Researcher: The target is an Hpt domain-containing protein from Bacteroidota: MEINYKLYRIREMAEGDEDFVKELVSAFLQEIPEDMFHLKEAVLEFNNTQIKYYAHKMKPTIDLFETGLLEDIIELEKMGNSTGNNSEIQTIFLKVITQLELVIAEMKLDFNIA

The starting antibody Fv, numbered sequentially along each chain, is: VH: EVQLVQSGPELKKPGASVKVSCKASGYTFTKNRLNWVRQAPGQGLEWMGWINPGKGKPTYADDFKGRFVFSLDTSVSTAYLQISSLKAEDTAVYYCERFYGLDNWGQGTLVTVSS VL: DIQVTQSPSSLSASVGDRVTITCITSTDGIKLFNWYQQKPGKVPKLLISGKNTLQPGVPSRFSGSGSGTDFTLTISSLQPEDVATYYCLQRNAKVSTFGQGTKVEIK

The predicted pose of the binder on its target:
Amino acid sequence: MEINYKLYRIREMAEGDEDFVKELVSAFLQEIPEDMFHLKEAVLEFNNTQIKYYAHKMKPTIDLFETGLLEDIIELEKMGNSTGNNSEIQTIFLKVITQLELVIAEMKLDFNIA
Amino acid sequence: EVQLVQSGPELKKPGASVKVSCKASGYTFTKNRLNWVRQAPGQGLEWMGWINPGKGKPTYADDFKGRFVFSLDTSVSTAYLQISSLKAEDTAVYYCERFYGLDNWGQGTLVTVSS
Amino acid sequence: DIQVTQSPSSLSASVGDRVTITCITSTDGIKLFNWYQQKPGKVPKLLISGKNTLQPGVPSRFSGSGSGTDFTLTISSLQPEDVATYYCLQRNAKVSTFGQGTKVEIK
């Protein structure tokens, strides 16, 4: 429980309001899988504009939930400006996606969501 | 059944004070934030801030820092909005509101500030 | 300071029309976003919580969507009982901000 993500900042902000914490986790589980799908499409199509956009979009959430991916998502955003770095982009992308899948699975288990 | 029952309408002169109450029932009062929302005549909804009954600490929107004070009496599951040094522009309906699980609004309290 | 811009400020449509109301926010990251309906003389009512969670008893013609900073309420087929003012509300951990409201009328 809370191995691949942390709720320390969110719980401090919520000041004991656990329903607020649950709402934020639910929002993560609604938004992040869609962002992951679009980021995957962008990587497969070599669409650097969209890689940069979705990496940027996900960044505050990745940081807020303390997923350990902040440096990786920043690097992926930067690589969205590069040409000729497709294998490096795919390597970072795979790391990000794999870790986020672990986060999602753990959140669903921790909050009893199917 | 969750209910938020507010005190009745108030007619005040400029410079006076008013205290609006919001009595909660049907849920554990200390588990949820309680919001205050203002709606001036013919205007939209303005979020004023919230208070966490379990913590007792209020948070105010920028425009409501000063003359507006949120408080609680947890022994009777009641939240209060106090407005001091009333101005004509404070004329509005004031709502208390809970959102988590089922969204619940108080019936609103009209405060009229008139010379 | 959260900035929320709701558009249009008013609209008039026929029964059966598709109606779209948009809120644009200034904040980054994950956010909690609610849509409220207020009929004349009534207290506001939550229609949609979060991005797209329809509240109990709300007709399925109401739906929410959103991405990044743009959030949309859609009424797929406007009905006479939908005459109301609609508000979005963005919340984060400390503060919330209502949109300015959209008055919906029947032609």

Modeller: Every structure and binding outcome here is computed, not measured.

Researcher: The first step is heavy R33H, in CDR-H1. The starting template has no reliable placement, so R33 has no assigned partners. Which way would binding move?

Modeller: Downward, by prediction. The variant is also unplaced, so contacts cannot explain why.

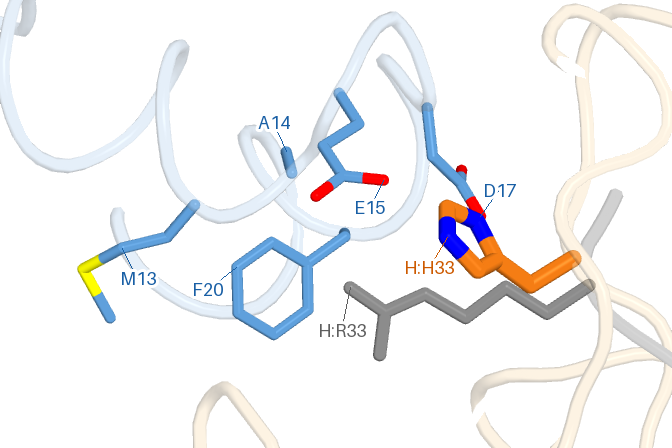
Heavy R33H near target M13, D17 and F20, with the old side chain gray, the new orange and target residues blue. Each close-up shows one of several predicted models, with close polar atoms joined by dashes; some don't hold up in repeat predictions, and the text doesn't count them.

Researcher: Is heavy N32D with light N52H likely to gain or lose affinity? Neither asparagine has a known partner.

Modeller: Likely to lose it. The pose stays uncertain, and the two effects cannot be separated.

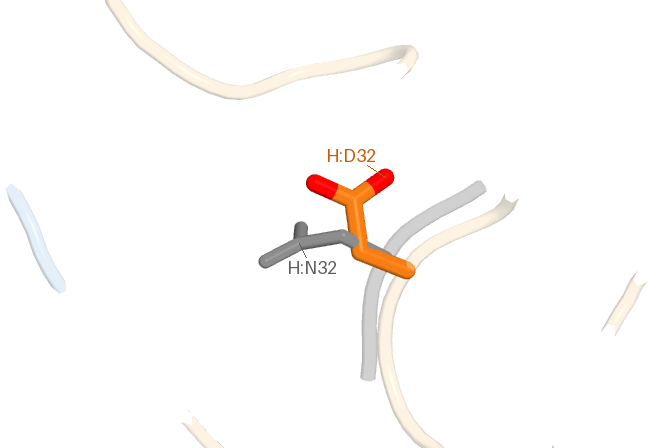
Heavy N32D, with the old binder laid onto the new pose and no target residue close enough to draw.

Researcher: Would heavy Y100G, in CDR-H3, disrupt binding? The tyrosine's contacts are likewise unknown.

Modeller: No, it enhances predicted binding and becomes the template. A credible pose emerges, with G100 grazing target D19. Removing the ring may let the loop settle against the target.

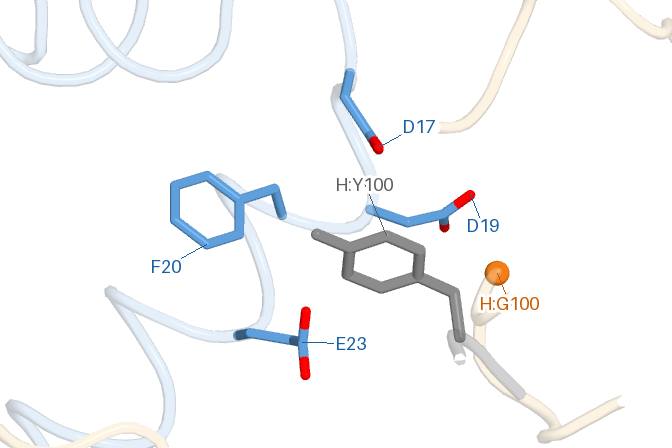
Heavy Y100G beside target D17, D19, F20 and E23.

Researcher: Light K51 and R91 now form salt bridges with target E34 and E23, respectively. Where would K51M plus R91N take binding?

Modeller: Sharply downward in the model, and the pose becomes unreliable. Removing two positive charges opposite glutamates probably hurts, though their shares are unknown.

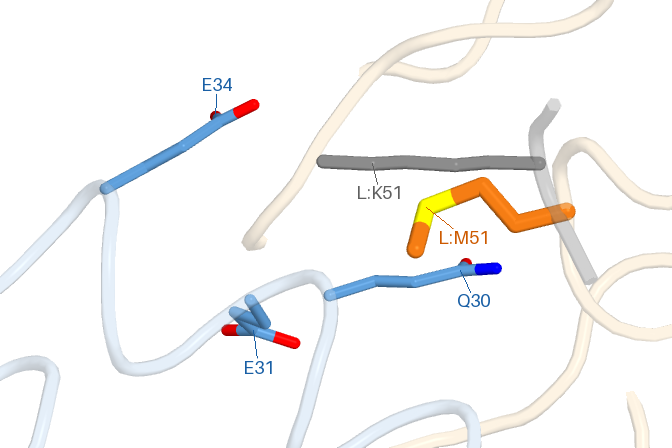
Light K51M near target Q30, E31 and E34.

Researcher: Assess heavy G100A with light L32M. The glycine grazes target D19, and the leucine rests against target F20, E23 and L24.

Modeller: The pair likely loses affinity. A100 presses against D19, while M32 keeps only E23. Lost hydrophobic contact or crowding at heavy 100 could be responsible.

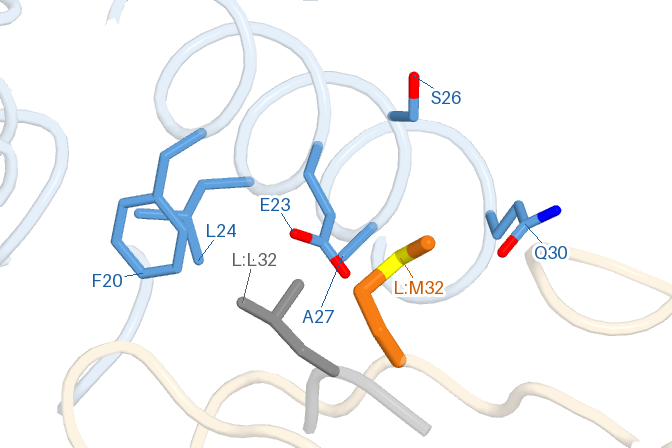
Light L32M near target F20, E23 and L24.

Researcher: Heavy N32 hydrogen-bonds to target D17 and D19. Heavy R33 bonds to target M13's backbone and, through its own backbone, to D17. Would heavy N32H with R33H disrupt binding?

Modeller: Yes, predicted binding is disrupted, and the placement turns doubtful. Histidines may be unable to reproduce that hydrogen-bond network.

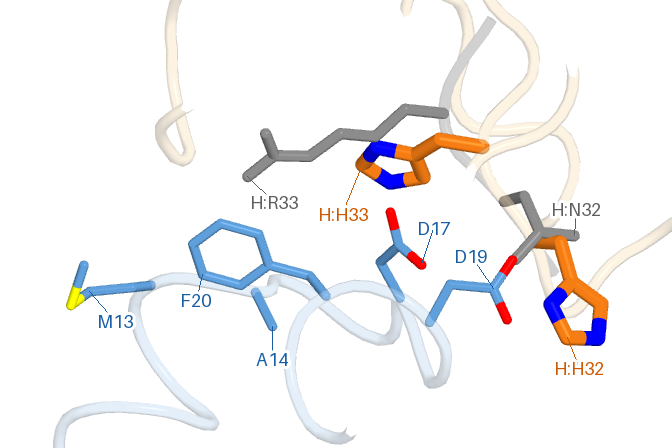
Heavy N32H and R33H near target M13, D17 and D19.

Researcher: Suppose the template acquires heavy R33E and light R91S. Those arginines reach target M13 and D17, and target E23, respectively.

Modeller: Binding most likely falls steeply, with no dependable pose. Together the mutations remove two positive charges and add a negative one, a plausible mismatch for this acidic surface.

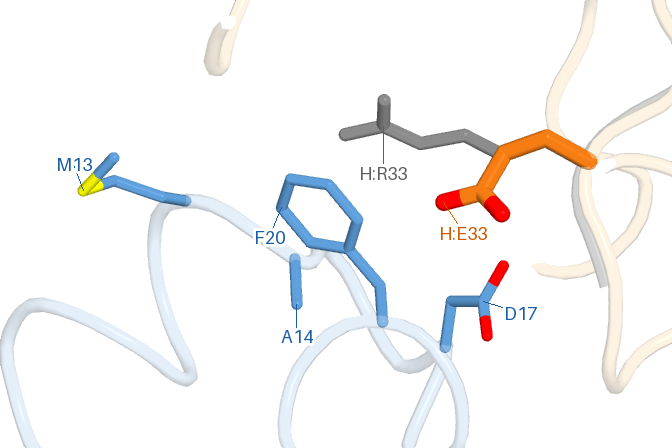
Heavy R33E, laid onto the earlier pose, near target M13, D17 and F20.

Researcher: Does heavy R33H alone gain or lose affinity on this template, where R33 bonds to target M13 and D17?

Modeller: It likely loses, and the pose is again uncertain. This isolates the arginine, whose reach and charge histidine probably cannot replace.

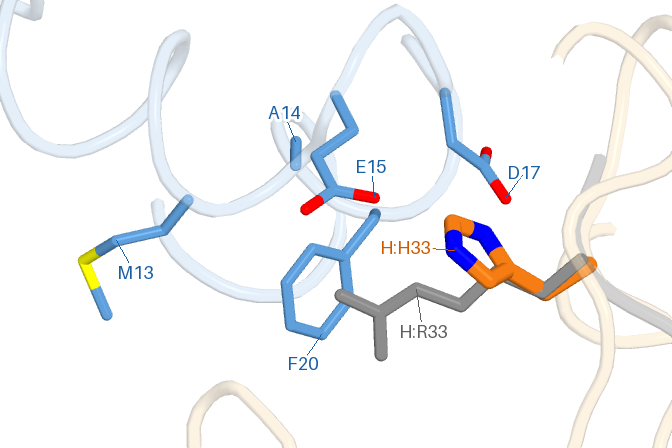
Heavy R33H near target M13, E15 and D17.

Researcher: Would heavy R33G with heavy G100R disrupt binding? R33 has those same bonds, and G100 skims target D19.

Modeller: Yes, the prediction worsens and no clear pose remains. An arginine at 100 apparently cannot stand in for the one at 33, and may add crowding.

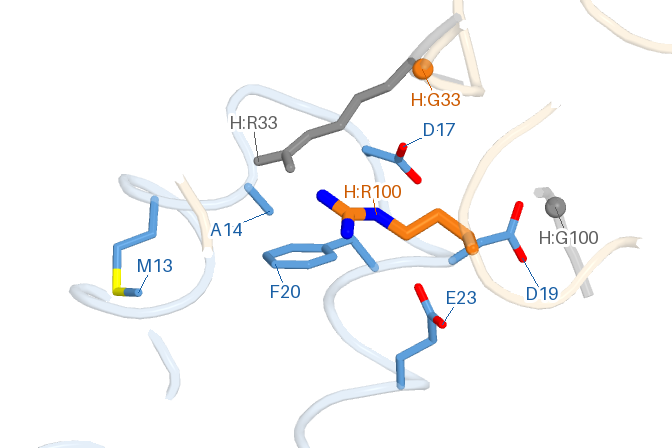
Heavy R33G and G100R, laid onto the earlier pose, near target D17, D19 and E23.

Researcher: Heavy F99 lies against target E23. Which direction would F99Y move binding?

Modeller: Probably nowhere, so the template stays. Tyrosine keeps the contact and adds a hydrogen bond to E23, which may only repay the cost of displacing water.

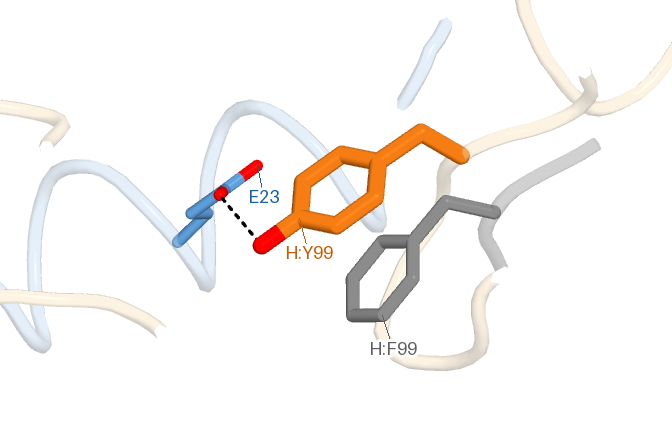
Heavy F99Y beside target E23.

Researcher: Assess light N92L with A93P, in CDR-L3. N92 brushes target F20, and A93 sits against target M13 and F20.

Modeller: The pair likely gains affinity and is carried forward. Both positions keep their partners. Elsewhere, heavy R33 trades its M13 bond for a salt bridge with target D17, heavy W50 meets target E15, and light T53 loses a bond to target Q30. Proline may stiffen the loop, but neither mutation can be credited alone.

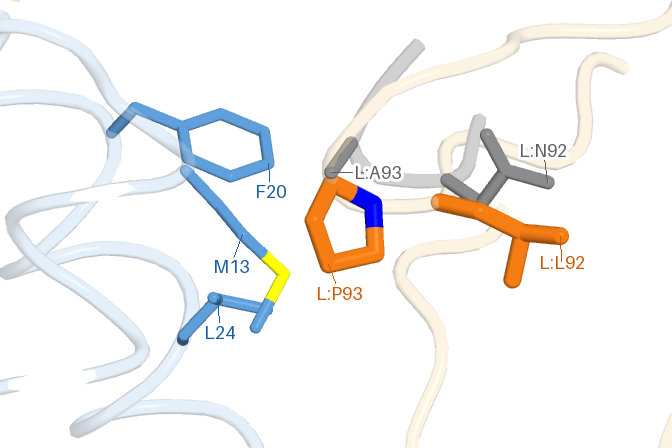
Light N92L and A93P near target M13, F20 and L24.

Researcher: Would heavy G100Y with light K51I disrupt binding? G100 grazes target D19, and K51 now only skims target Q30.

Modeller: Yes, severely, in the model. Y100 presses on target D17 and D19, while I51 has no lasting contact. Heavy K31 loses its salt bridge to D19, and heavy N32 and R33 lose hydrogen bonds to D17. The ring may displace CDR-H1, though the lost lysine could matter too.

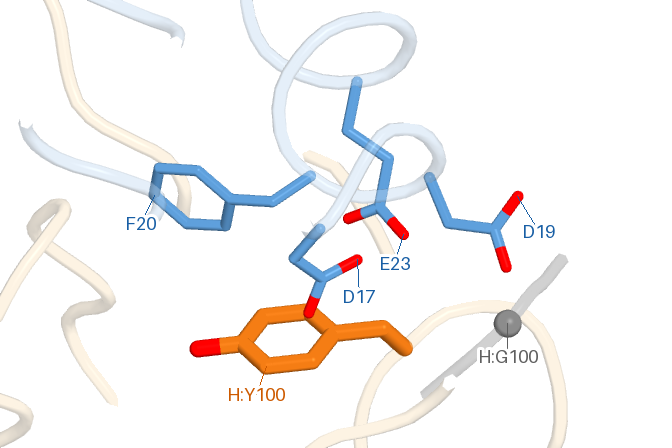
Heavy G100Y near target D17, D19, F20 and E23.

Researcher: What if the template acquires light G50R and K51R, in CDR-L2? G50 has no steady partner, and K51 skims target Q30.

Modeller: Predicted binding rises greatly, and this becomes the template. R50 lies along target E23, S26, A27 and Q30, forming a salt bridge with E23. R51 contacts target E31 and pairs with E34. Long, positive side chains seem well suited to this glutamate-rich helix.

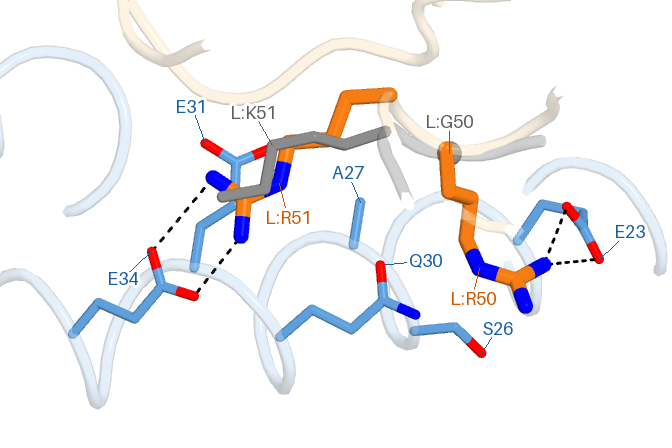
Light G50R and K51R along target E23, A27, Q30, E31 and E34.

Researcher: Assess light K31S with light R50G. K31 brushes target L24 and A27, and R50 has the contacts you just described.

Modeller: Likely a large loss of affinity. S31 merely grazes target E31 and G50 target Q30, while light I30 loses target L24 and E31. Removing R50's salt bridge and packing is a plausible cause, but K31S may contribute.

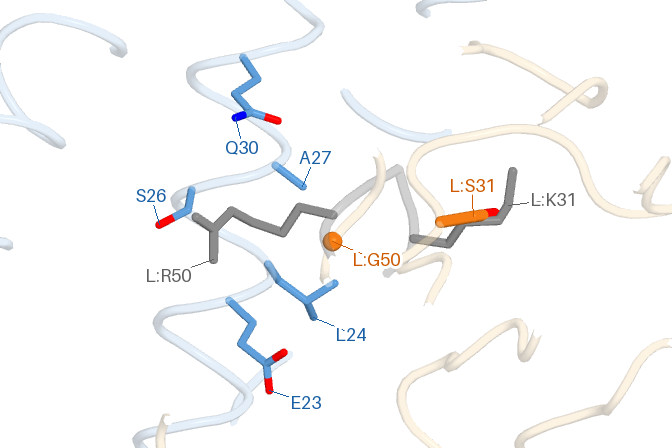
Light K31S and R50G near target E23, L24, A27 and Q30.

Researcher: Light R51 contacts target E31 and pairs with E34. Would R51T disrupt binding?

Modeller: Yes, predicted binding weakens. T51 makes no steady contact, and new hydrogen bonds from light R50 to target Q30 do not compensate. Threonine presumably lacks the length and charge to engage E34.

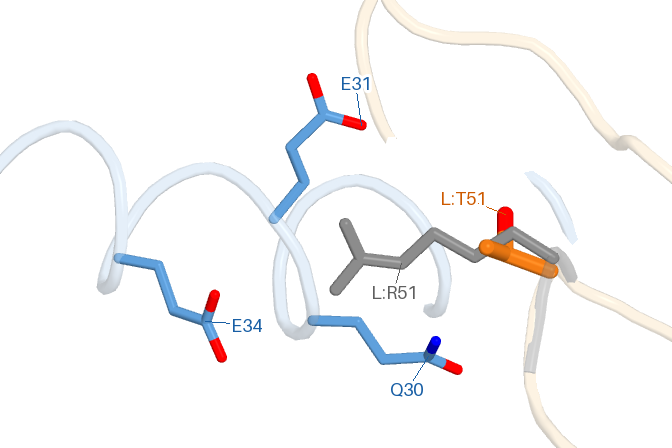
Light R51T near target Q30, E31 and E34.

Researcher: Which design is best overall?

Modeller: The one carrying heavy Y100G and light G50R, K51R, N92L and A93P. Its predicted binding far exceeds the start's, with a confidently modelled interface: VH: EVQLVQSGPELKKPGASVKVSCKASGYTFTKNRLNWVRQAPGQGLEWMGWINPGKGKPTYADDFKGRFVFSLDTSVSTAYLQISSLKAEDTAVYYCERFGGLDNWGQGTLVTVSS VL: DIQVTQSPSSLSASVGDRVTITCITSTDGIKLFNWYQQKPGKVPKLLISRRNTLQPGVPSRFSGSGSGTDFTLTISSLQPEDVATYYCLQRLPKVSTFGQGTKVEIK

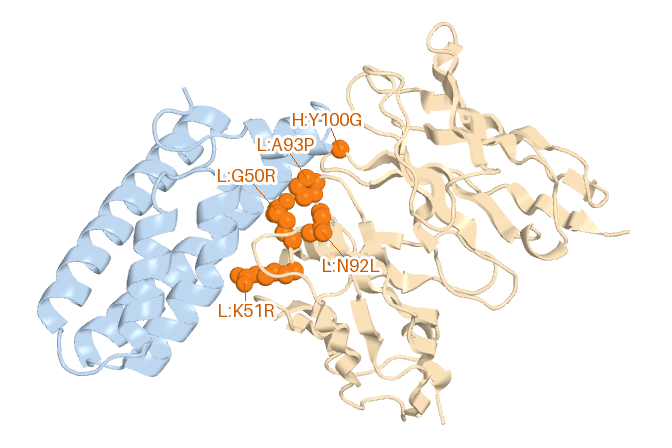
The final complex, with target pale blue, binder pale orange and mutated side chains as orange spheres.

Researcher: What does this target want from a binder?

Modeller: The predictions favor positive charge opposite its acidic residues: light R50 at target E23, light R51 at E34, heavy R33 at D17 and heavy K31 at D19. Heavy N32 adds hydrogen bonds to both aspartates, and heavy W50, N52 and K55 meet target E15.

They also favor nonpolar packing: light I30 against target L24, F28 and F65, light L32 against F20 and L24, and light P93 against M13 and F20. Heavy 99 accepts phenylalanine or tyrosine, while heavy 100 fares best as glycine.

They argue against bulk at heavy 100 and against replacing the interface arginines with shorter, neutral or acidic residues. Only heavy 33, 99 and 100 and light 51 are probed singly, so the other preferences are less certain.